User: What surface of the target does the binder cover?

Model: It covers a largely charged patch of helices and loops on a TIR domain-containing protein from Hyphomicrobiales, annotated as CD-NTase-associated protein 12/Pycsar effector. Every structure and outcome here is computed, and none is measured.

User: The target sequence is MDLLPSEGCALWCYCLTMQPIHLFYSWQSDRGSKVCRNFIRHALEAAVANLKDSHGLEIFIDSDTSGVPGTPHVSETILGKIRECDVFIGDVTFVGSTSNGKKMPNPNVMIEFGYARGVLTDRKILLLMNTAFGPAQELPFDLAHLRHPTQYSVQEDASDGVRRGQRAKLAETLTTSQC

The starting design, a 94-residue minibinder, is MSAALEELAKKLPRLAVESYLEDNPDKSSDEISAIDWWELDDIFNDYVEKTFIRSGSASPSTIAFIYYLYEENRDERRAEMRALLEEEKRRRAQ

Predicted structure:
Amino acid sequence: MDLLPSEGCALWCYCLTMQPIHLFYSWQSDRGSKVCRNFIRHALEAAVANLKDSHGLEIFIDSDTSGVPGTPHVSETILGKIRECDVFIGDVTFVGSTSNGKKMPNPNVMIEFGYARGVLTDRKILLLMNTAFGPAQELPFDLAHLRHPTQYSVQEDASDGVRRGQRAKLAETLTTSQC
Amino acid sequence: MSAALEELAKKLPRLAVESYLEDNPDKSSDEISAIDWWELDDIFNDYVEKTFIRSGSASPSTIAFIYYLYEENRDERRAEMRALLEEEKRRRAQ
Repeated sequence: MDLLPSEGCALWCYCLTMQPIHLFYSWQSDRGSKVCRNFIRHALEAAVANLKDSHGLEIFIDSDTSGVPGTPHVSETILGKIRECDVFIGDVTFVGSTSNGKKMPNPNVMIEFGYARGVLTDRKILLLMNTAFGPAQELPFDLAHLRHPTQYSVQEDASDGVRRGQRAKLAETLTTSQC
Repeated sequence: MSAALEELAKKLPRLAVESYLEDNPDKSSDEISAIDWWELDDIFNDYVEKTFIRSGSASPSTIAFIYYLYEENRDERRAEMRALLEEEKRRRAQ
């Protein structure tokens, strides 16, 4: 006879002492998803699985972001999620340049990141960057006390094998960074 | 309005697989078998990107809703795409 645990059952209370850790993932769709949006998301999912296996952490990724512009609830729903998250993760990969050559990340990601800087401690902010589109040294903002972006390099025309290998490497880096 | 987008979203997984297969006529049965579950998301997103985003043929809110509906039904959409690839895998195993 198998007893399913319930809230208030002493047996399951040990196992559920950890609160879910909430990651807010601010992504962009200006670059190919297989080298940015989905690449990073799949690396995060792998890291989450690794941390559950190794440390018993319950981690929830919220990727309902305004990285595709025009969502009607960006200002309040998204801002609320950022305020309440345990880690803000922002894709600061360059998506374009100004007429004088200054490289720019996605504007909606930059708005969400700017808000995150105002409401979260710096330790809760993790920036990710695909440097195939330009180096972190050219970012248009001062890092100040933020940790440097976690970097990977995957060209848009990279083979499936290269992408699989680089995704696994990013997942390992994310697993050993912070949670 | 939402019902029309839901009907479109139900068709997109099949169209994405068909587009993928059309673009990859030389992939063997073994190469199709090697496609991982998470790579099915890439097949779907590649189709959305070239069909709606790069062409400018859908509004940003429509694209966001398409992605939202995919994520809300991810296991079902992945299973649907896998089943279609399995059919093609058997055909190419000739």

How do they meet?

Model: The binder's helix 3 lies against target residues S33, K34, N38, H42, R164 and R167. Its helix 4 meets the target's W27, R37, R41, E45 and V68. Each variant mutates the binder and is compared with the running best, initially this starting design.

User: Is E39S together with E49N bad news for binding?

Model: Yes, predicted binding is worse. In helix 3, E39 forms a salt bridge with target R164, and E49 hydrogen-bonds to the backbone of target S33. Both replacements are shorter and uncharged, which may undo these links, but the variant has no reliable pose and neither mutation can be blamed individually.

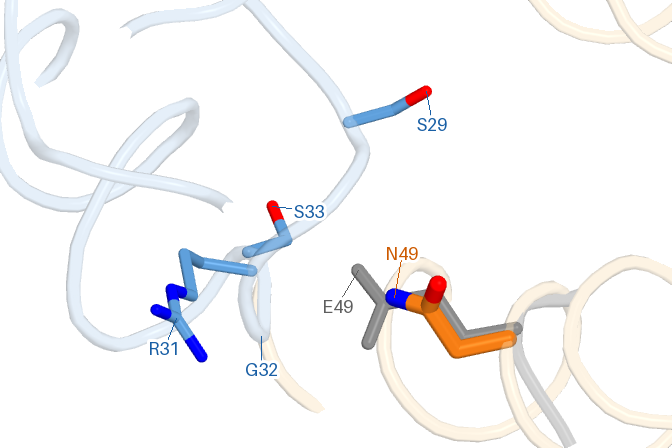
E49N near target S29, R31, G32 and S33, laid onto the earlier pose, with the old side chain gray, the new one orange and target residues blue. In every panel, a dashed line is a polar contact in that particular model; only those that persist from model to model count as bonds in the text.

User: Classify the effect of E39R on affinity: enhancing, neutral or detrimental?

Model: Detrimental, in the prediction, and again the binder's placement is uncertain. Arginine puts a positive charge where glutamate pairs with target R164, so repulsion is a plausible cause.

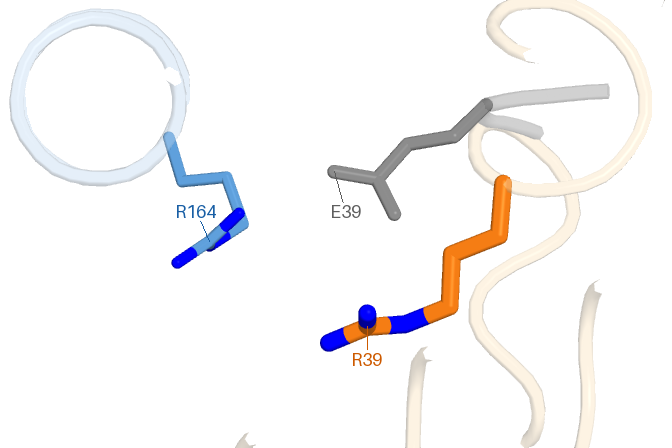
E39R beside target R164.

User: What would you expect from I35V with R78G?

Model: Expect stronger binding, and both mutations carry forward. Neither position 35, in a loop, nor 78, in helix 4, holds a steady target contact before or after. Elsewhere, binder N45 shifts its packing from target S33 to N38, and binder D46 loses its salt bridge with target K34. These changes don't explain the gain or show which mutation matters.

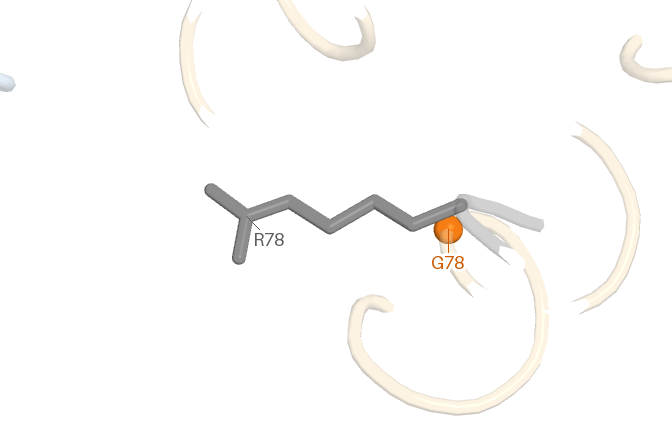
R78G, with no target residue close enough to draw.

User: Is binding better after S29D, or not?

Model: Better, as modelled, so this becomes the running best. Position 29 in helix 2 has no lasting target contact with either side chain. However, binder K27 and D36 gain salt bridges with target D160 and R167 respectively, while some other contacts go, including binder Y67's with target R37. Added negative charge may suit this arginine-rich surface indirectly.

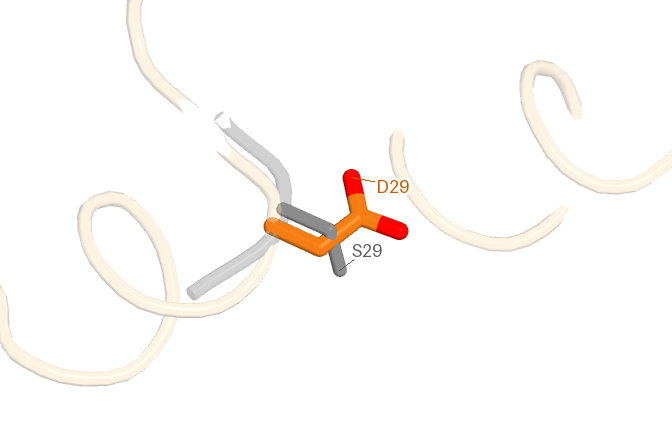
S29D, with the old binder laid onto the new pose and no target residue near enough to show.

User: Is D36Y bad news for binding?

Model: Yes, predicted binding is far worse. The loop aspartate pairs with target R167, whereas tyrosine finds no steady partner. Nearby, binder W38 loses its hydrogen bond to target E45 and its packing against A46. The damage may therefore reach beyond the lost charge pair.

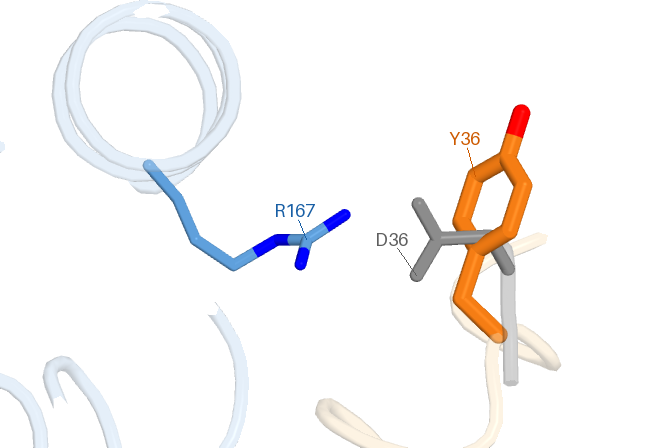
D36Y beside target R167.

User: How would you classify Y67L?

Model: Detrimental to computed affinity. This helix 4 tyrosine rests against the target's W27, V68 and P69, while leucine only grazes P69. Leucine is hydrophobic too, but apparently lacks the reach and broad face of the ring.

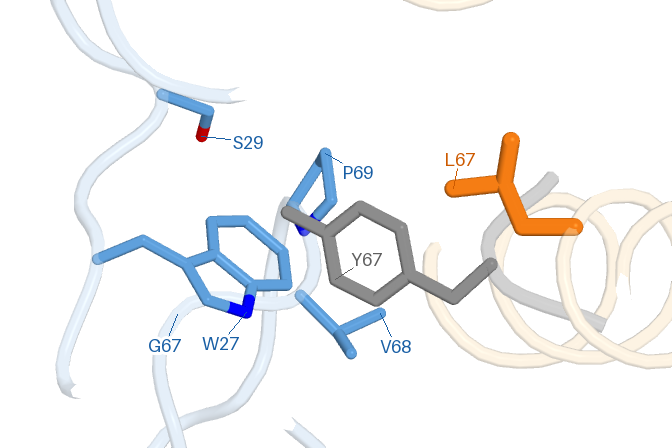
Y67L near target W27, V68 and P69.

User: What would you expect from R74N?

Model: Expect much weaker binding. R74 in helix 4 forms a salt bridge with target E45, despite lying near the positive target R41. The short, neutral asparagine keeps no steady contact, and binder E71 also loses its salt bridge with R41. The pairing with E45 seems to outweigh any repulsion.

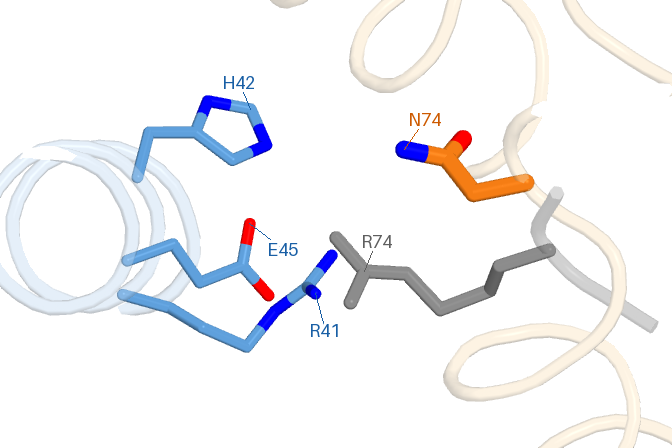
R74N near target R41, H42 and E45.

User: Is binding better after E39D, or not?

Model: Better, the prediction says, and the mutation is kept. Glutamate pairs with target R164 alone, while the shorter aspartate pairs with both R164 and R167. Binder A34 also gains a backbone hydrogen bond to R164, although binder E49 loses a salt bridge with target R37. Keeping the negative charge on a shorter side chain probably fits these arginines better.

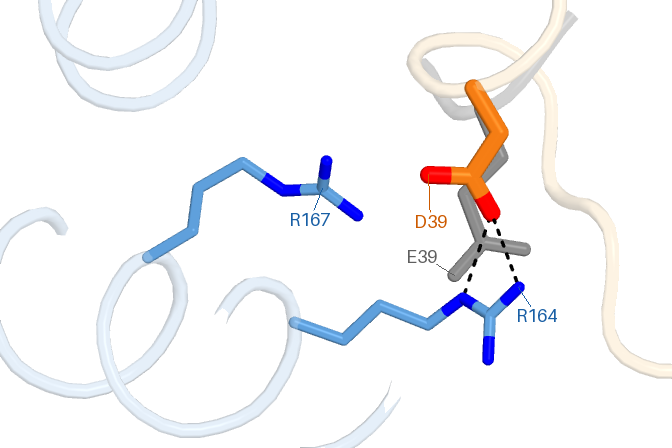
E39D beside target R164 and R167.

User: Is D36Y combined with W38T bad news?

Model: Yes, predicted binding is much worse, with no dependable pose. Besides removing the aspartate that pairs with target R167, this replaces the helix 3 tryptophan that packs against the target's H42, E45, A46 and R167. Threonine is probably too small to cover that surface, but D36Y is already very damaging alone, so W38T's share is unclear.

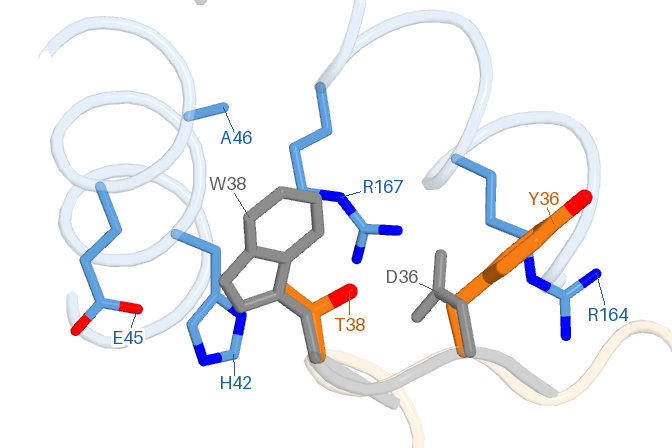
W38T and D36Y laid onto the earlier pose, near target H42, E45, A46, R164 and R167.

User: Is R74Y enhancing, neutral or detrimental?

Model: Strongly detrimental, as computed. Tyrosine only brushes target E45, where arginine makes a salt bridge, and binder D42 loses its hydrogen bond to target N38. With both a small and a large neutral replacement faring badly, position 74 appears to need positive charge.

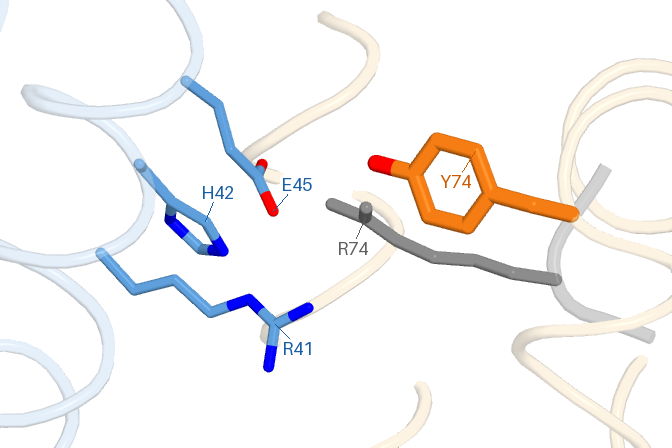
R74Y near target R41, H42 and E45.

User: What would you expect from W38F with D42R?

Model: Expect far weaker binding, with no trustworthy placement on the target. Phenylalanine cannot supply tryptophan's hydrogen bond to target E45. D42, also in helix 3, packs against target K34 and hydrogen-bonds to N38, so arginine there would bring like charges together. Either mutation, or both, could be responsible.

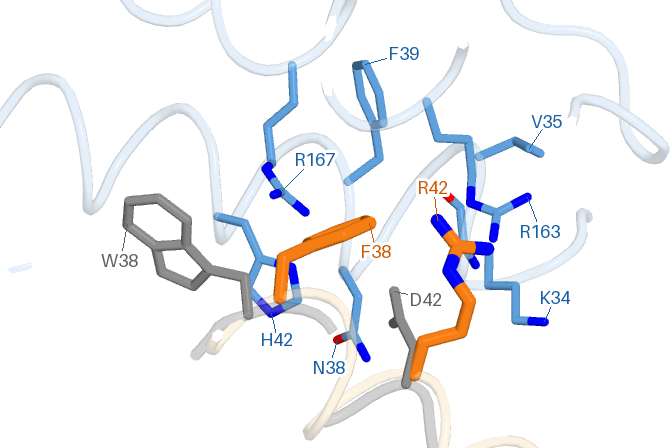
W38F and D42R laid onto the earlier pose, near target K34, N38, H42, R163 and R167.

User: Is binding better after A34D, or not?

Model: No, it is predicted to be worse. The backbone of this helix 2 alanine hydrogen-bonds to target R164, but aspartate makes no stable contact. Binder D36 and D39 both lose their salt bridges with target R167, and new contacts with target S33 apparently don't compensate. Extra negative charge is thus no general recipe here.

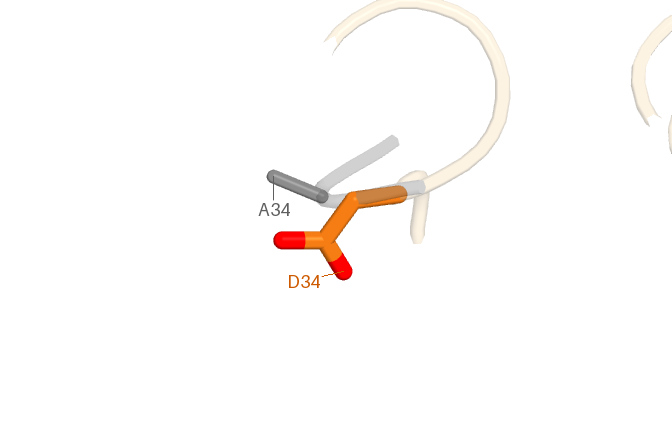
A34D, with the old binder laid onto the new pose and no target residue close enough to draw.

User: Is N45S bad news for binding?

Model: No, it's good news in the prediction, and gives a new running best. Asparagine in helix 3 hydrogen-bonds to target R37, whereas serine bonds to target N38, and the pose shifts. Binder D41 gains a backbone hydrogen bond to N38, and binder E49 gains hydrogen bonds to target S33. Binder K27, A34 and D36 lose their links to target D160, R164 and R167, so those are dispensable in this pose. The smaller side chain may let helix 3 settle more favorably.

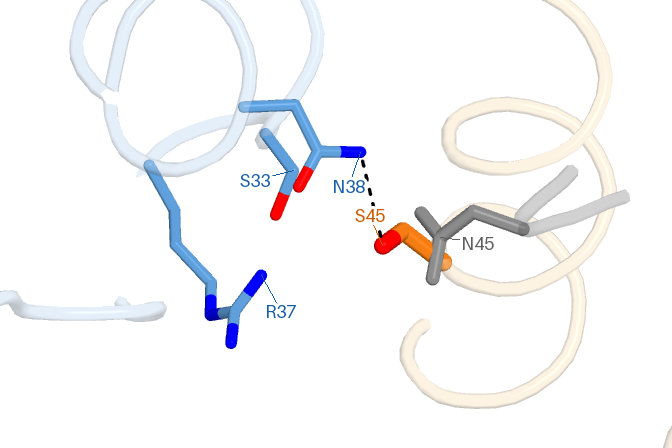
N45S near target S33, R37 and N38.

User: How would you classify S33E in the binder?

Model: Neutral, with predicted affinity about the same, so it isn't kept. Neither serine nor glutamate at this helix 2 position steadily touches the target, which fits the lack of effect.

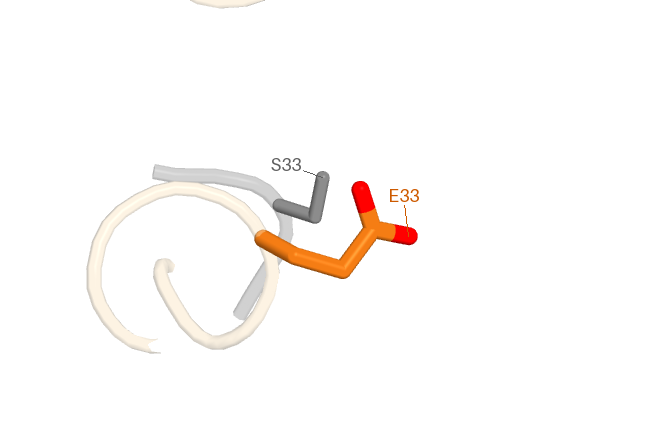
Binder S33E, with no target residue near enough to show.

User: What would you expect from W38H?

Model: Expect weaker binding. Histidine still packs against target H42 and R167, and adds a hydrogen bond to R167. However, it loses tryptophan's packing on target A46 and its hydrogen bond to target E45. The smaller ring seems unable to span the site.

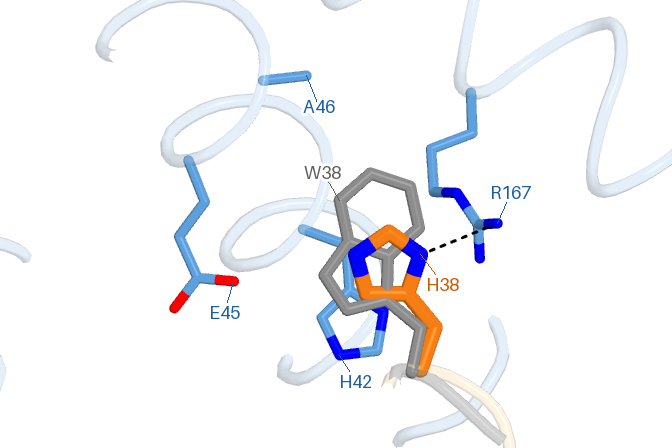
W38H near target H42, E45, A46 and R167.

User: Which design is best overall?

Model: The one carrying S29D, I35V, E39D, N45S and R78G. Its predicted binding is far better than the starting design's, and its interface is modelled with confidence.

Its sequence is MSAALEELAKKLPRLAVESYLEDNPDKSDDEISAVDWWDLDDIFSDYVEKTFIRSGSASPSTIAFIYYLYEENRDERGAEMRALLEEEKRRRAQ

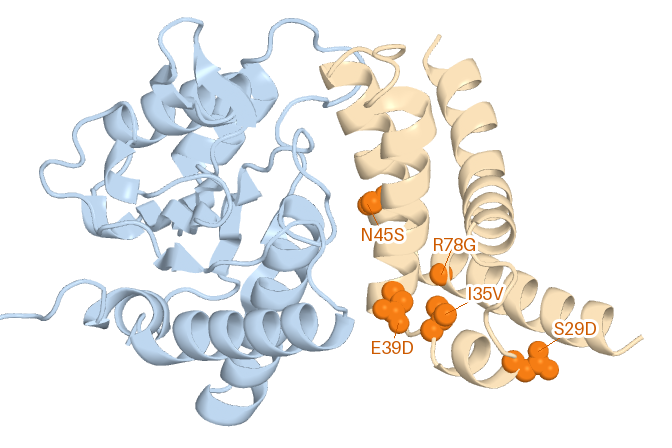
The whole final complex, with the target pale blue, the binder pale orange and side chains that differ from the start as orange spheres.

User: What does this target want from a binder?

Model: On the binder's helix 3, the predictions favor tryptophan at 38, covering target H42, A46 and R167 and hydrogen-bonding to E45. They favor aspartate at 39, facing target R164, and a small serine at 45, bonding to target N38. In the final model, binder D42 and D46 also pair with target R163 and K34, and binder E49 holds target S33, though no variant tests these three individually.

On helix 4, they favor an aromatic ring at 67, against target W27, and arginine at 74, paired with target E45. Binder E71 complements these by pairing with target R37 and R41.

The predictions disfavor smaller side chains at 38 or 67, positive charge at 39, neutral residues at 74, tyrosine at 36 and aspartate at 34. Negative charge suits much of this surface when well placed, but the acidic target E45 appears to need a positive partner.